Side-chain replacements in a nanobody against an archaeal CBS domain protein

The starting design was a 113-residue nanobody set against the helices and loops of a CBS domain-containing protein from a Candidatus Aenigmatarchaeota archaeon. Nothing was measured: all structures and binding effects were computational predictions.

Target: MQVKDVMVPEVKTIAPAATIRQAAQVMKQFHIGSLIVVDKAKLAGIVTDRDILEKVVAPGSVAAKVKVADIMTKKVVMIAPDADVEEAAEVMVARKIKKLPVVEDNSLVGIVTATDICASEPRLMEQISELFQVGKKKVMAG

Starting nanobody: DVQLQASGGGSVQAGGSLRLSCVASQNILKDAISGWYRQVPGSQRERVALIVDDDTFYAGSVEGRFTISRDNAKNSIYLQMNNLKPEDSAVYYCRAYYGSDYWGQGTQVTVSS

A model of the two together, with the target as the first chain:
């Protein structure tokens, strides 16, 4: 089973020059918490509703005057569409992320999530379960 | 563009060792998802080992015998293959993914009984 078999090919994107108000409107319209930022067909970053809350709303900035490029995460881990789903799960665990943009020849072709992988291949649930174990106690050595 | 050059294959008797090398023409391996694959004629190419940052992952058939590593200063990944078995005979390909797929040309490993 390959990433392209389980990915969502219709990805909601936004330009880096768009305002955070525009990003929030897209998130509201499509009931989504993240947008892939694309500049001239190339992946430029990712912006989330948490980014908007922490970097725009909480500081009291005006969303219509803040650009997506100003607050987006630029270092985005990607996965190939022909990768097997086990590879995607391994990458998610190694990089501690639950979503991967799917990129082929530097073009965004979809998005795959840990939830999509587990729904399609339940055998991977144990491998991925560490991503969902938020709030586990930290035990400091010595 | 990025090119991968694989080397280090050869013939060895069962129980022997080989070390495969793969050199990238550009410094992308630090950020890439990299690995080794193998293919026997008439079969699908199978993933043998994967390296993501400092984490390594192996096919069950080679775990404990093979070790993948990366040397960022030499722009290279390696596969140390110990206790080789006849079923390990294949063409071995290195792969690096960094927005696009880059594949080495392959190197033949032949393990005789």
């Amino acid at each position: 089973m390959q990433v392209k078999d389980v990915m969502v090919p219709e990805v909601k994107t936004i330009a880096p020059a768009a305002t955070i108000r525009q990003a929030a409107q897209v998130m509201k319209q499509f009931h989504i918490g993240s947008l892939i930022v694309v500049d001239k067909a190339k992946l430029a970053g990712i912006v989330t509703d948490r980014d908007i809350l922490e970097k725009v709303v909480a500081p009291g900035s005006v969303a219509a005057k803040v650009k997506v490029a100003d607050i987006m995460t630029k270092k985005v881990v990607m996965i190939a569409p022909d990768a097997d789903v086990e590879e995607a799960a391994e990458v998610m665990v190694a990089r501690k992320i639950k979503k991967l943009p799917v990129v082929e020849d530097n073009s965004l072709v979809g998005i795959v999530t840990a939830t999509d992988i587990c729904a399609s291949e339940p055998r991977l649930m144990e491998q991925i379960s560490e991503l969902f174990q938020v709030g586990k106690k930290k035990v400091m050595a010595g | 563009d990025v090119q991968l050059q694989a080397s280090g294959g050869g013939s060895v008797q069962a129980g022997g060792s080989l070390r495969l090398s793969c050199v990238a023409s550009q410094n992308i391996l630090k950020d890439a998802i990299s690995g080794w694959y193998r293919q026997v004629p008439g079969s699908q190419r199978e993933r043998v080992a994967l390296i993501v940052d400092d984490d390594t992952f192996y096919a069950g058939s080679v775990e404990g015998r093979f070790t993948i590593s990366r040397d960022n200063a030499k722009n290279s990944i390696y596969l140390q293959m110990n206790n080789l078995k006849p079923e390990d005979s294949a063409v071995y390909y290195c792969r690096a993914y960094y927005g696009s797929d880059y594949w080495g040309q392959g190197t033949q490993v032949t393990v005789s009984s």

Numbering runs sequentially along each chain, without an antibody scheme. The binder's framework residues Tyr37 and Arg47 met the target's acidic Asp84, Glu87 and Glu90. CDR2 covered target Glu90, Ala94 and Arg95, while CDR3 lay along target Met78 to Asp82 and Val103 to Asn106. Each mutant was built from and compared with the reference, the best design so far. Replaced residues always belonged to the binder.

The first mutant was I33V/D55K/D101S. Ile33 had packed on target Val91 and Asp55 on Ala94, while Asp101 sat near target Asp82. The mutant was expected to bind more tightly and became the reference. Val33 and Lys55 kept the packing, although binder Ser100 lost a hydrogen bond. Shedding negative charge beside an acidic surface plausibly helped.

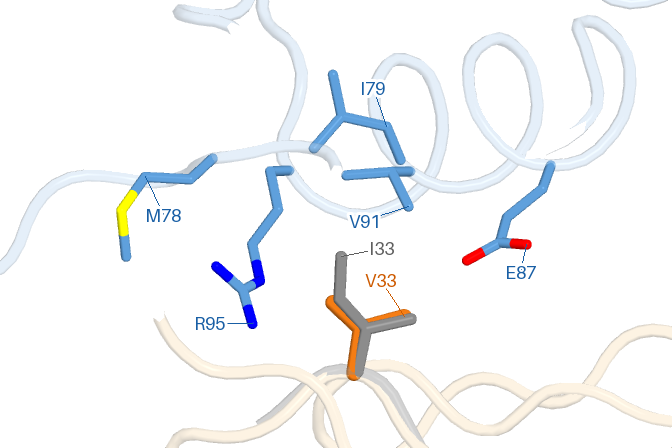
I33V near target Val91, with the old side chain gray, the new one orange and target residues blue. In every panel, a dashed line is a polar contact in that particular model; a bond that most other predictions lack is treated as absent in the text.

In D31Q/V52Y/F57N, Asp31 had formed a salt bridge with target Lys75, Val52 had packed on Ala94 and Arg95, and Phe57 on Glu90 and Ala94. Binding was predicted to be far less avid. The pose shifted, Gln31 lost contact, Tyr52 only grazed the helix and Asn57 hydrogen-bonded to target Glu90. That bond apparently could not offset the lost packing and salt bridges.

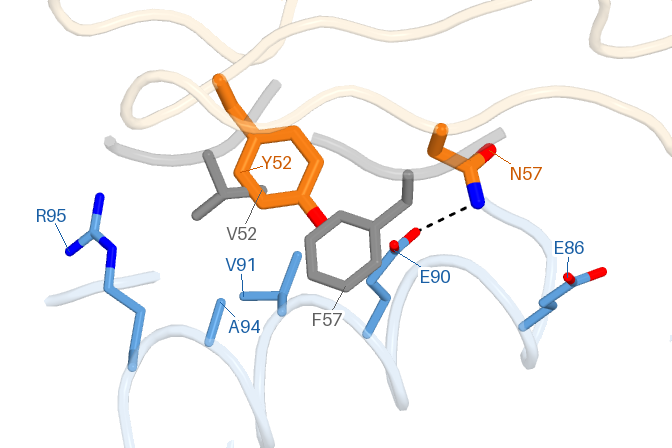
V52Y and F57N near target Glu90, Ala94 and Arg95.

V52I/D53S/S100P changed Val52, the Asp53 that paired with target Arg95, and the loosely engaged Ser100. Versus the reference, it was computed to be much the weaker binder. Ile52 added packing on target Val91, but Ser53 lost the salt bridge and CDR3's contacts loosened, perhaps because proline constrained the loop.

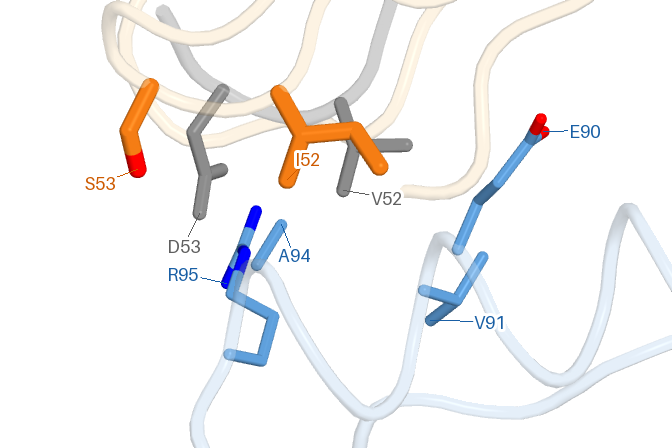
V52I and D53S near target Val91 and Arg95.

D31E/L50H/S101Y altered Asp31, paired with target Lys75; Leu50, packed on Glu87 and Glu90; and Ser101, which brushed Ala80 and Asp82. Predicted affinity was lower. Glu31 kept its bridge, and His50 and Tyr101 gained hydrogen bonds. However, binder Arg47 and Arg95 lost bridges to target Asp84 and Asp82, possibly the greater cost.

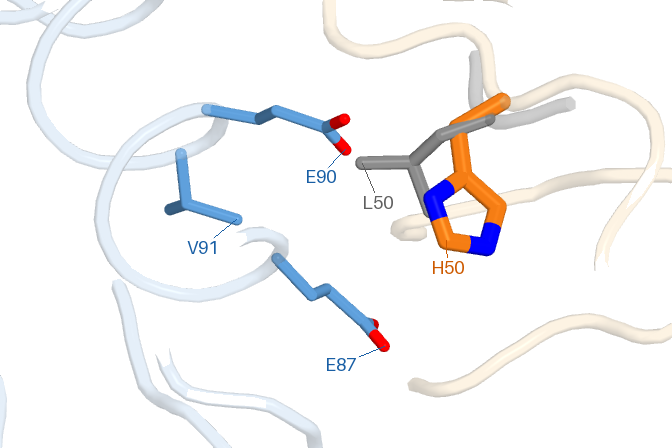
L50H near target Glu87 and Glu90.

I28V/S34A/L50I replaced two residues without steady contacts, along with Leu50 on the target glutamates. It was expected to bind more tightly and became the reference. Ile50 packed as leucine had, binder Arg47 gained a salt bridge to target Glu86, and Ser100 regained its bond to target Asn106. The benefit may have come through better-placed neighbors.

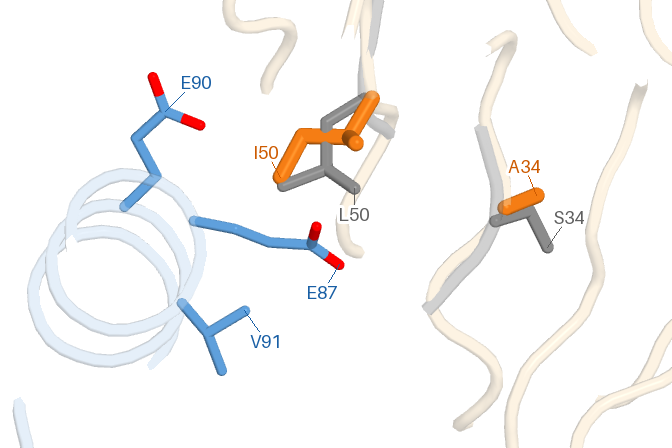
L50I and S34A near target Glu87 and Glu90.

In Y97L/Y98D/S100T, Tyr97 had packed on target Met78, Ile79 and Ala80 and hydrogen-bonded to the backbone of Ile79 and Val103. Tyr98 had rested on target Met78, and Ser100 had bonded to Asn106. Far less avid binding was predicted. Leu97 kept the packing but lacked a hydroxyl for those bonds, while Asp98 and Thr100 made only glancing contact. Position 97 seemed to need more than hydrophobic bulk.

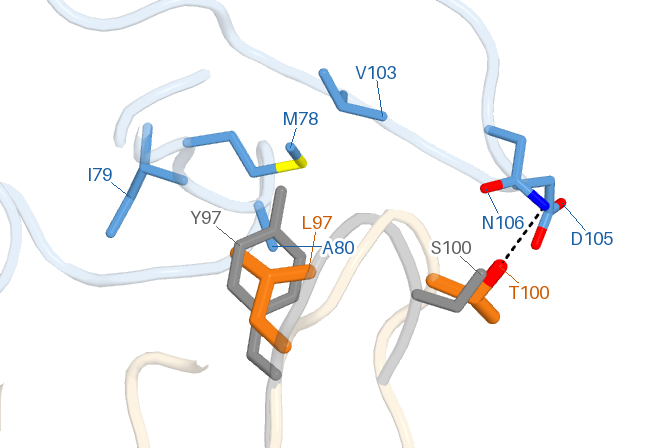
Y97L and S100T near target Ile79, Val103 and Asn106.

V33I/I50L/K55D restored starting residues where Val33 touched target Val91, Ile50 the glutamates and Lys55 Ala94. Versus the reference, it was the weaker binder in the prediction. Leu50 packed on target Glu87 but not Glu90, and Asp55 brought back negative charge; either could have mattered.

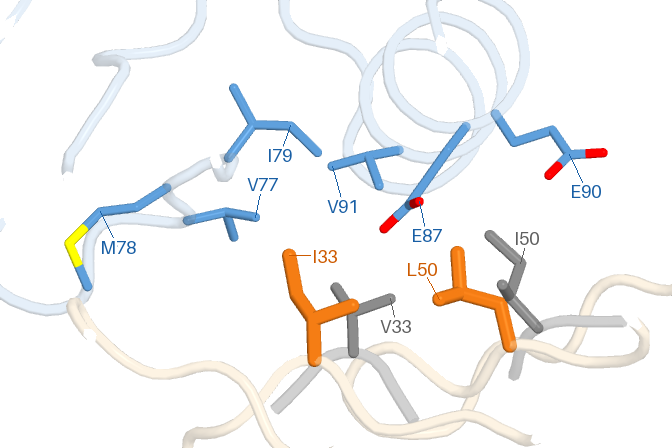
I50L and V33I near target Glu87, Glu90 and Val91.

D31L/Y97D/S100I removed Asp31's bridge to target Lys75, Tyr97's ring over Met78 to Ala80, and Ser100's bond to Asn106. Predicted affinity was far lower. No reliable binding arrangement emerged, so new contacts could not be read. A carboxylate at 97 probably suited that largely nonpolar patch poorly.

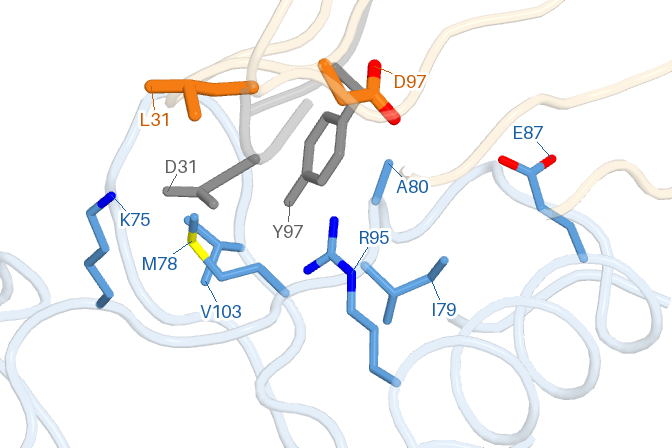
Y97D and D31L, overlaid on the earlier pose, near target Ile79 and Lys75.

In R95I/G99D/S101Y, binder Arg95 had paired with target Asp82, Gly99 had bonded backbone to backbone with Asp105 and Asn106, and Ser101 had skimmed Ala80. The mutant was expected to bind far less tightly. Its placement was uncertain. Losing a cation and adding an anion beside acidic loops was a plausible cause.

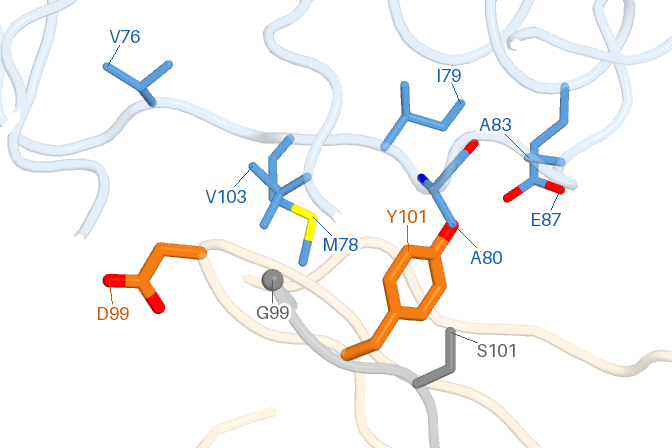
G99D and S101Y near target Met78, Ala80 and Val103.

I50Q/K55Y/Y58F changed Ile50 on target Glu87 and Glu90, Lys55 on Ala94, and Tyr58 at the fringe of Glu90. Less avid binding was predicted. Tyr55 kept its packing, but Gln50 touched only target Glu87, Phe58 made no steady contact, and binder Arg47 lost target Glu86. Reduced hold on the acidic helix likely contributed.

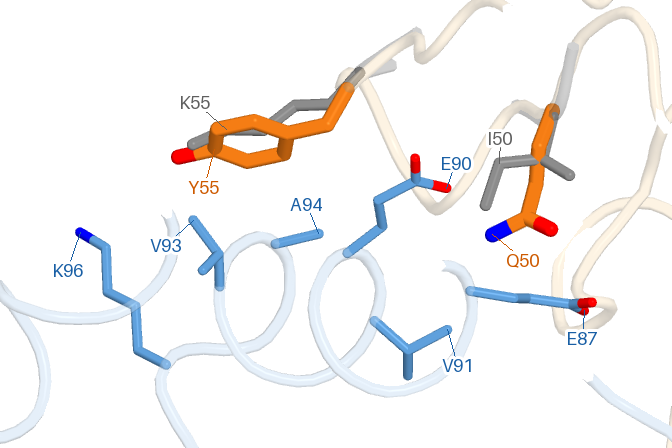
I50Q and K55Y near target Glu87, Glu90 and Ala94.

D53W/G99N/S101W enlarged Asp53, the partner of target Arg95; Gly99, against target Asp105 and Asn106; and Ser101, near Ala80. Versus the reference, it was computed to be a far weaker binder. No dependable pose was found. Tryptophan could not supply the salt bridge, and the added bulk may have crowded CDR3.

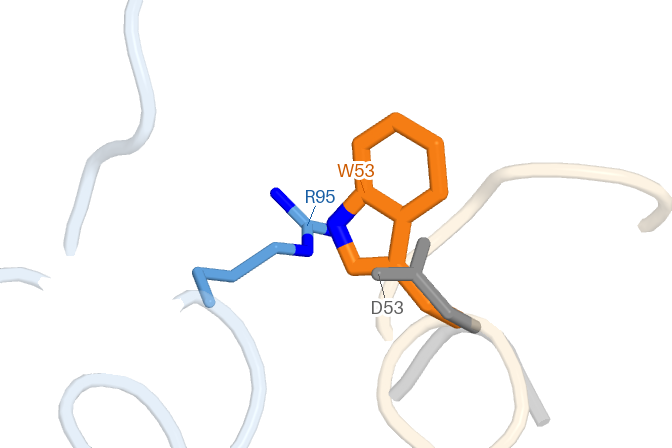
D53W, overlaid on the earlier pose, near target Arg95.

D31Y/V52E/S100R replaced the residues touching target Lys75, Ala94 and Arg95, and Asn106, respectively. Predicted affinity fell sharply, and the complex could not be modelled with confidence. Although Glu52 and Arg100 offered charges opposite to nearby target residues, these apparently did not make up for the original fit.

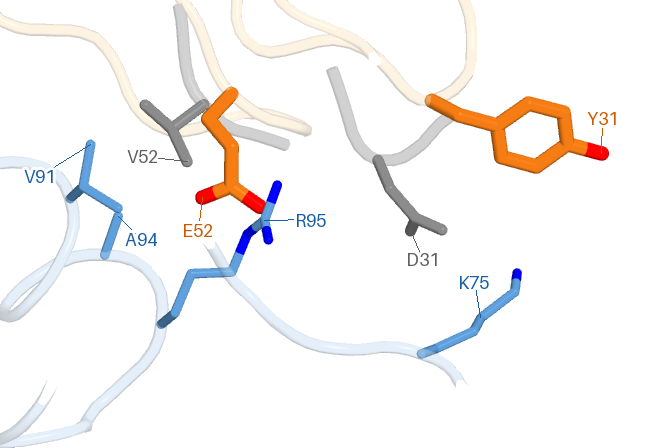
V52E and D31Y, overlaid on the earlier pose, near target Ala94, Arg95 and Lys75.

In R95Y/Y98I/S100D, binder Arg95 had engaged target Asp82, Tyr98 had covered Met78, and Ser100 had bonded to Asn106. The mutant was expected to bind much less tightly. Tyr95 hydrogen-bonded to target Glu87 instead, and Ile98 lost contact. Asp100 formed hydrogen bonds but put its charge beside target Asp105. The worse charge balance probably played a part.

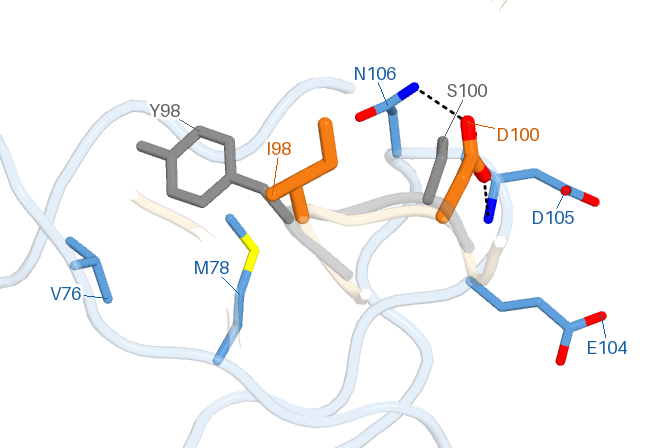
S100D and Y98I near target Met78, Asp105 and Asn106.

D53Q/F57R/G99Q altered Asp53 on target Arg95, Phe57 on Glu90 and Ala94, and Gly99 on the Asp105 loop. Binding was predicted to be far less avid. Arg57 gained a bridge to target Glu90 while Gln53 lost one. Gln99 lacked glycine's backbone bonds, and binder Tyr97 lost its own, suggesting that a side chain at 99 disturbed the loop's fit.

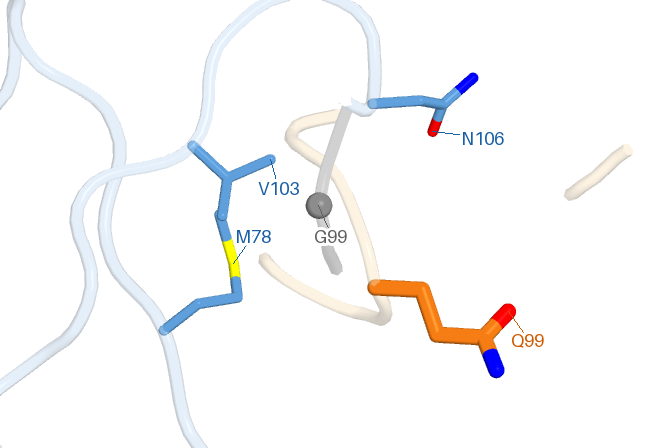
G99Q near target Met78, Val103 and Asn106.

L29F/A32G/S100T changed Leu29, which had no steady contact; Ala32, which grazed target Arg95; and Ser100, bonded to Asn106. Versus the reference, it was the stronger binder in the prediction and took its place. Thr100 hydrogen-bonded to target Asp105, and binder Tyr97 and Tyr98 gained bonds to the backbone of target Ala80 and Val76. Phe29 and Gly32 made no steady contact, so any help from them was likely indirect. Thr100's presence here also pointed to the tyrosine replacements as the trouble in Y97L/Y98D/S100T.

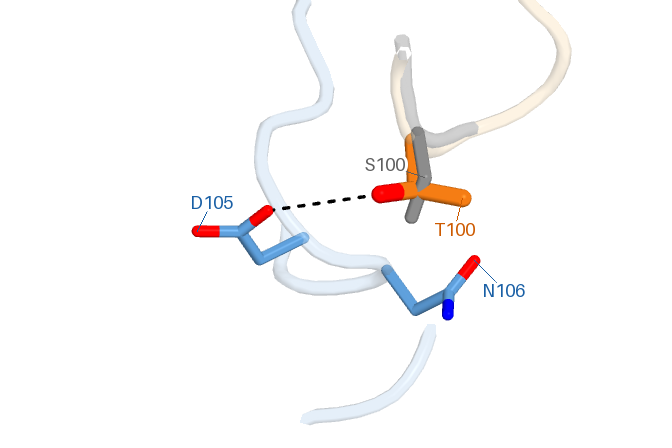
S100T near target Asp105 and Asn106.

G32A/V33I/I50L reverted the noncontacting Gly32, the Val33 that now only brushed target Glu87 and Val91, and Ile50 on the glutamates. Predicted affinity was lower. Ile33 packed on target Val91, but Leu50 missed Glu90 and the newly gained tyrosine bonds vanished. Small changes here apparently affected how CDR3 sat.

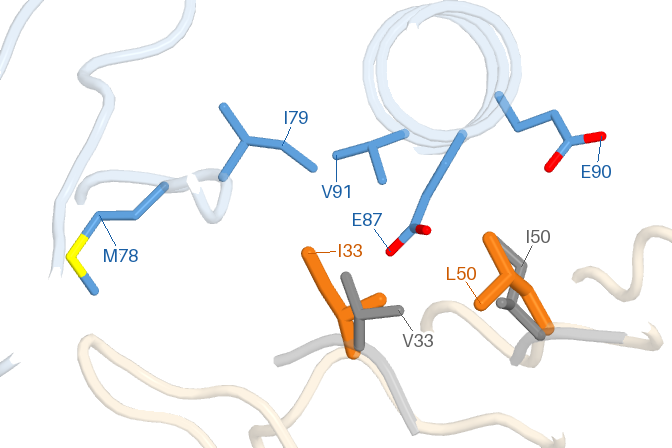
I50L and V33I near target Glu87, Glu90 and Val91.

D53Q/R95K/Y97R replaced the salt-bridge partners of target Arg95 and Asp82, plus the tyrosine lying on Met78 to Ala80. It was expected to bind far less tightly. No credible pose resulted, so whether lysine alone could stand in for arginine remained open.

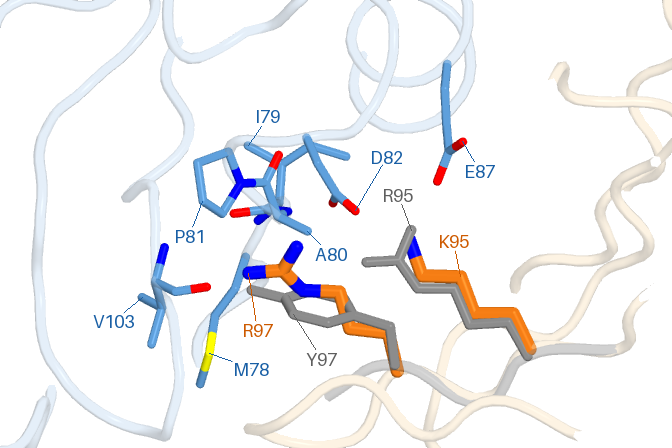
Y97R and R95K, overlaid on the earlier pose, near target Ile79 and Asp82.

V33I/I50L/K55A changed Val33 near target Val91, Ile50 on the glutamates and Lys55 on Ala94. Less avid binding was predicted. Ile33 packed on target Val91, Ala55 scarcely reached Ala94, and Leu50 again missed Glu90. The V33I/I50L pair had fared worse each time, though the two were never separated.

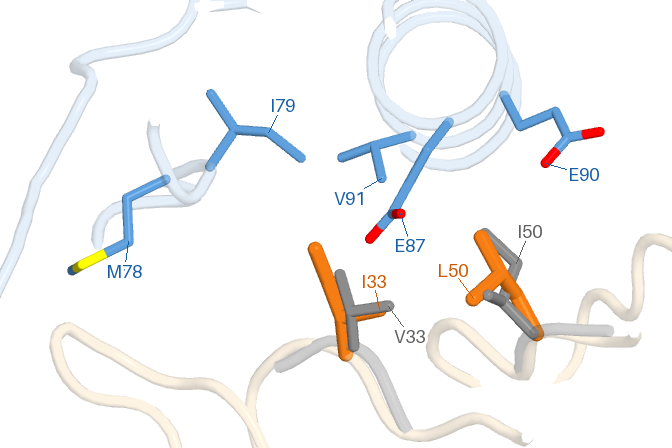
I50L and V33I near target Glu87, Glu90 and Val91.

The best design combined I33V/D55K/D101S, I28V/S34A/L50I and L29F/A32G/S100T. It had a confidently modelled interface and was predicted to bind far better than the start.

Final nanobody: DVQLQASGGGSVQAGGSLRLSCVASQNVFKDGVAGWYRQVPGSQRERVAIIVDDKTFYAGSVEGRFTISRDNAKNSIYLQMNNLKPEDSAVYYCRAYYGTSYWGQGTQVTVSS

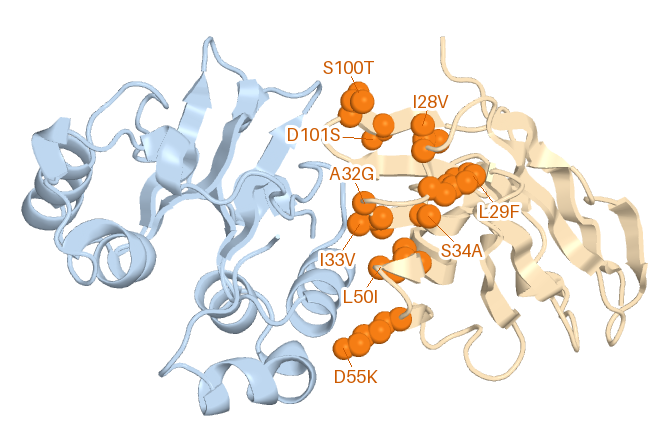
The final complex, target pale blue and binder pale orange, with side chains that differ from the start as orange spheres.

Because replacements came in threes, lessons about single positions remained inferences. The predictions favored binder Arg47 against target Asp84, Glu86 and Glu90, and binder Arg95 against Asp82, with binder Tyr37 bonding to Glu87. Acidic residues belonged at binder 31 and 53, opposite target Lys75 and Arg95. Nonpolar Ile50, Val52 and Phe57 suited the target helix, with Val33 and Lys55 alongside. In CDR3, the preference was for tyrosines at 97 and 98 to cover target Met78 and bond to nearby backbone, glycine at 99, and small hydroxyl side chains at 100 and 101. The predictions argued against adding acid or bulk to CDR3, and against giving up established packing or salt bridges for new polar contacts.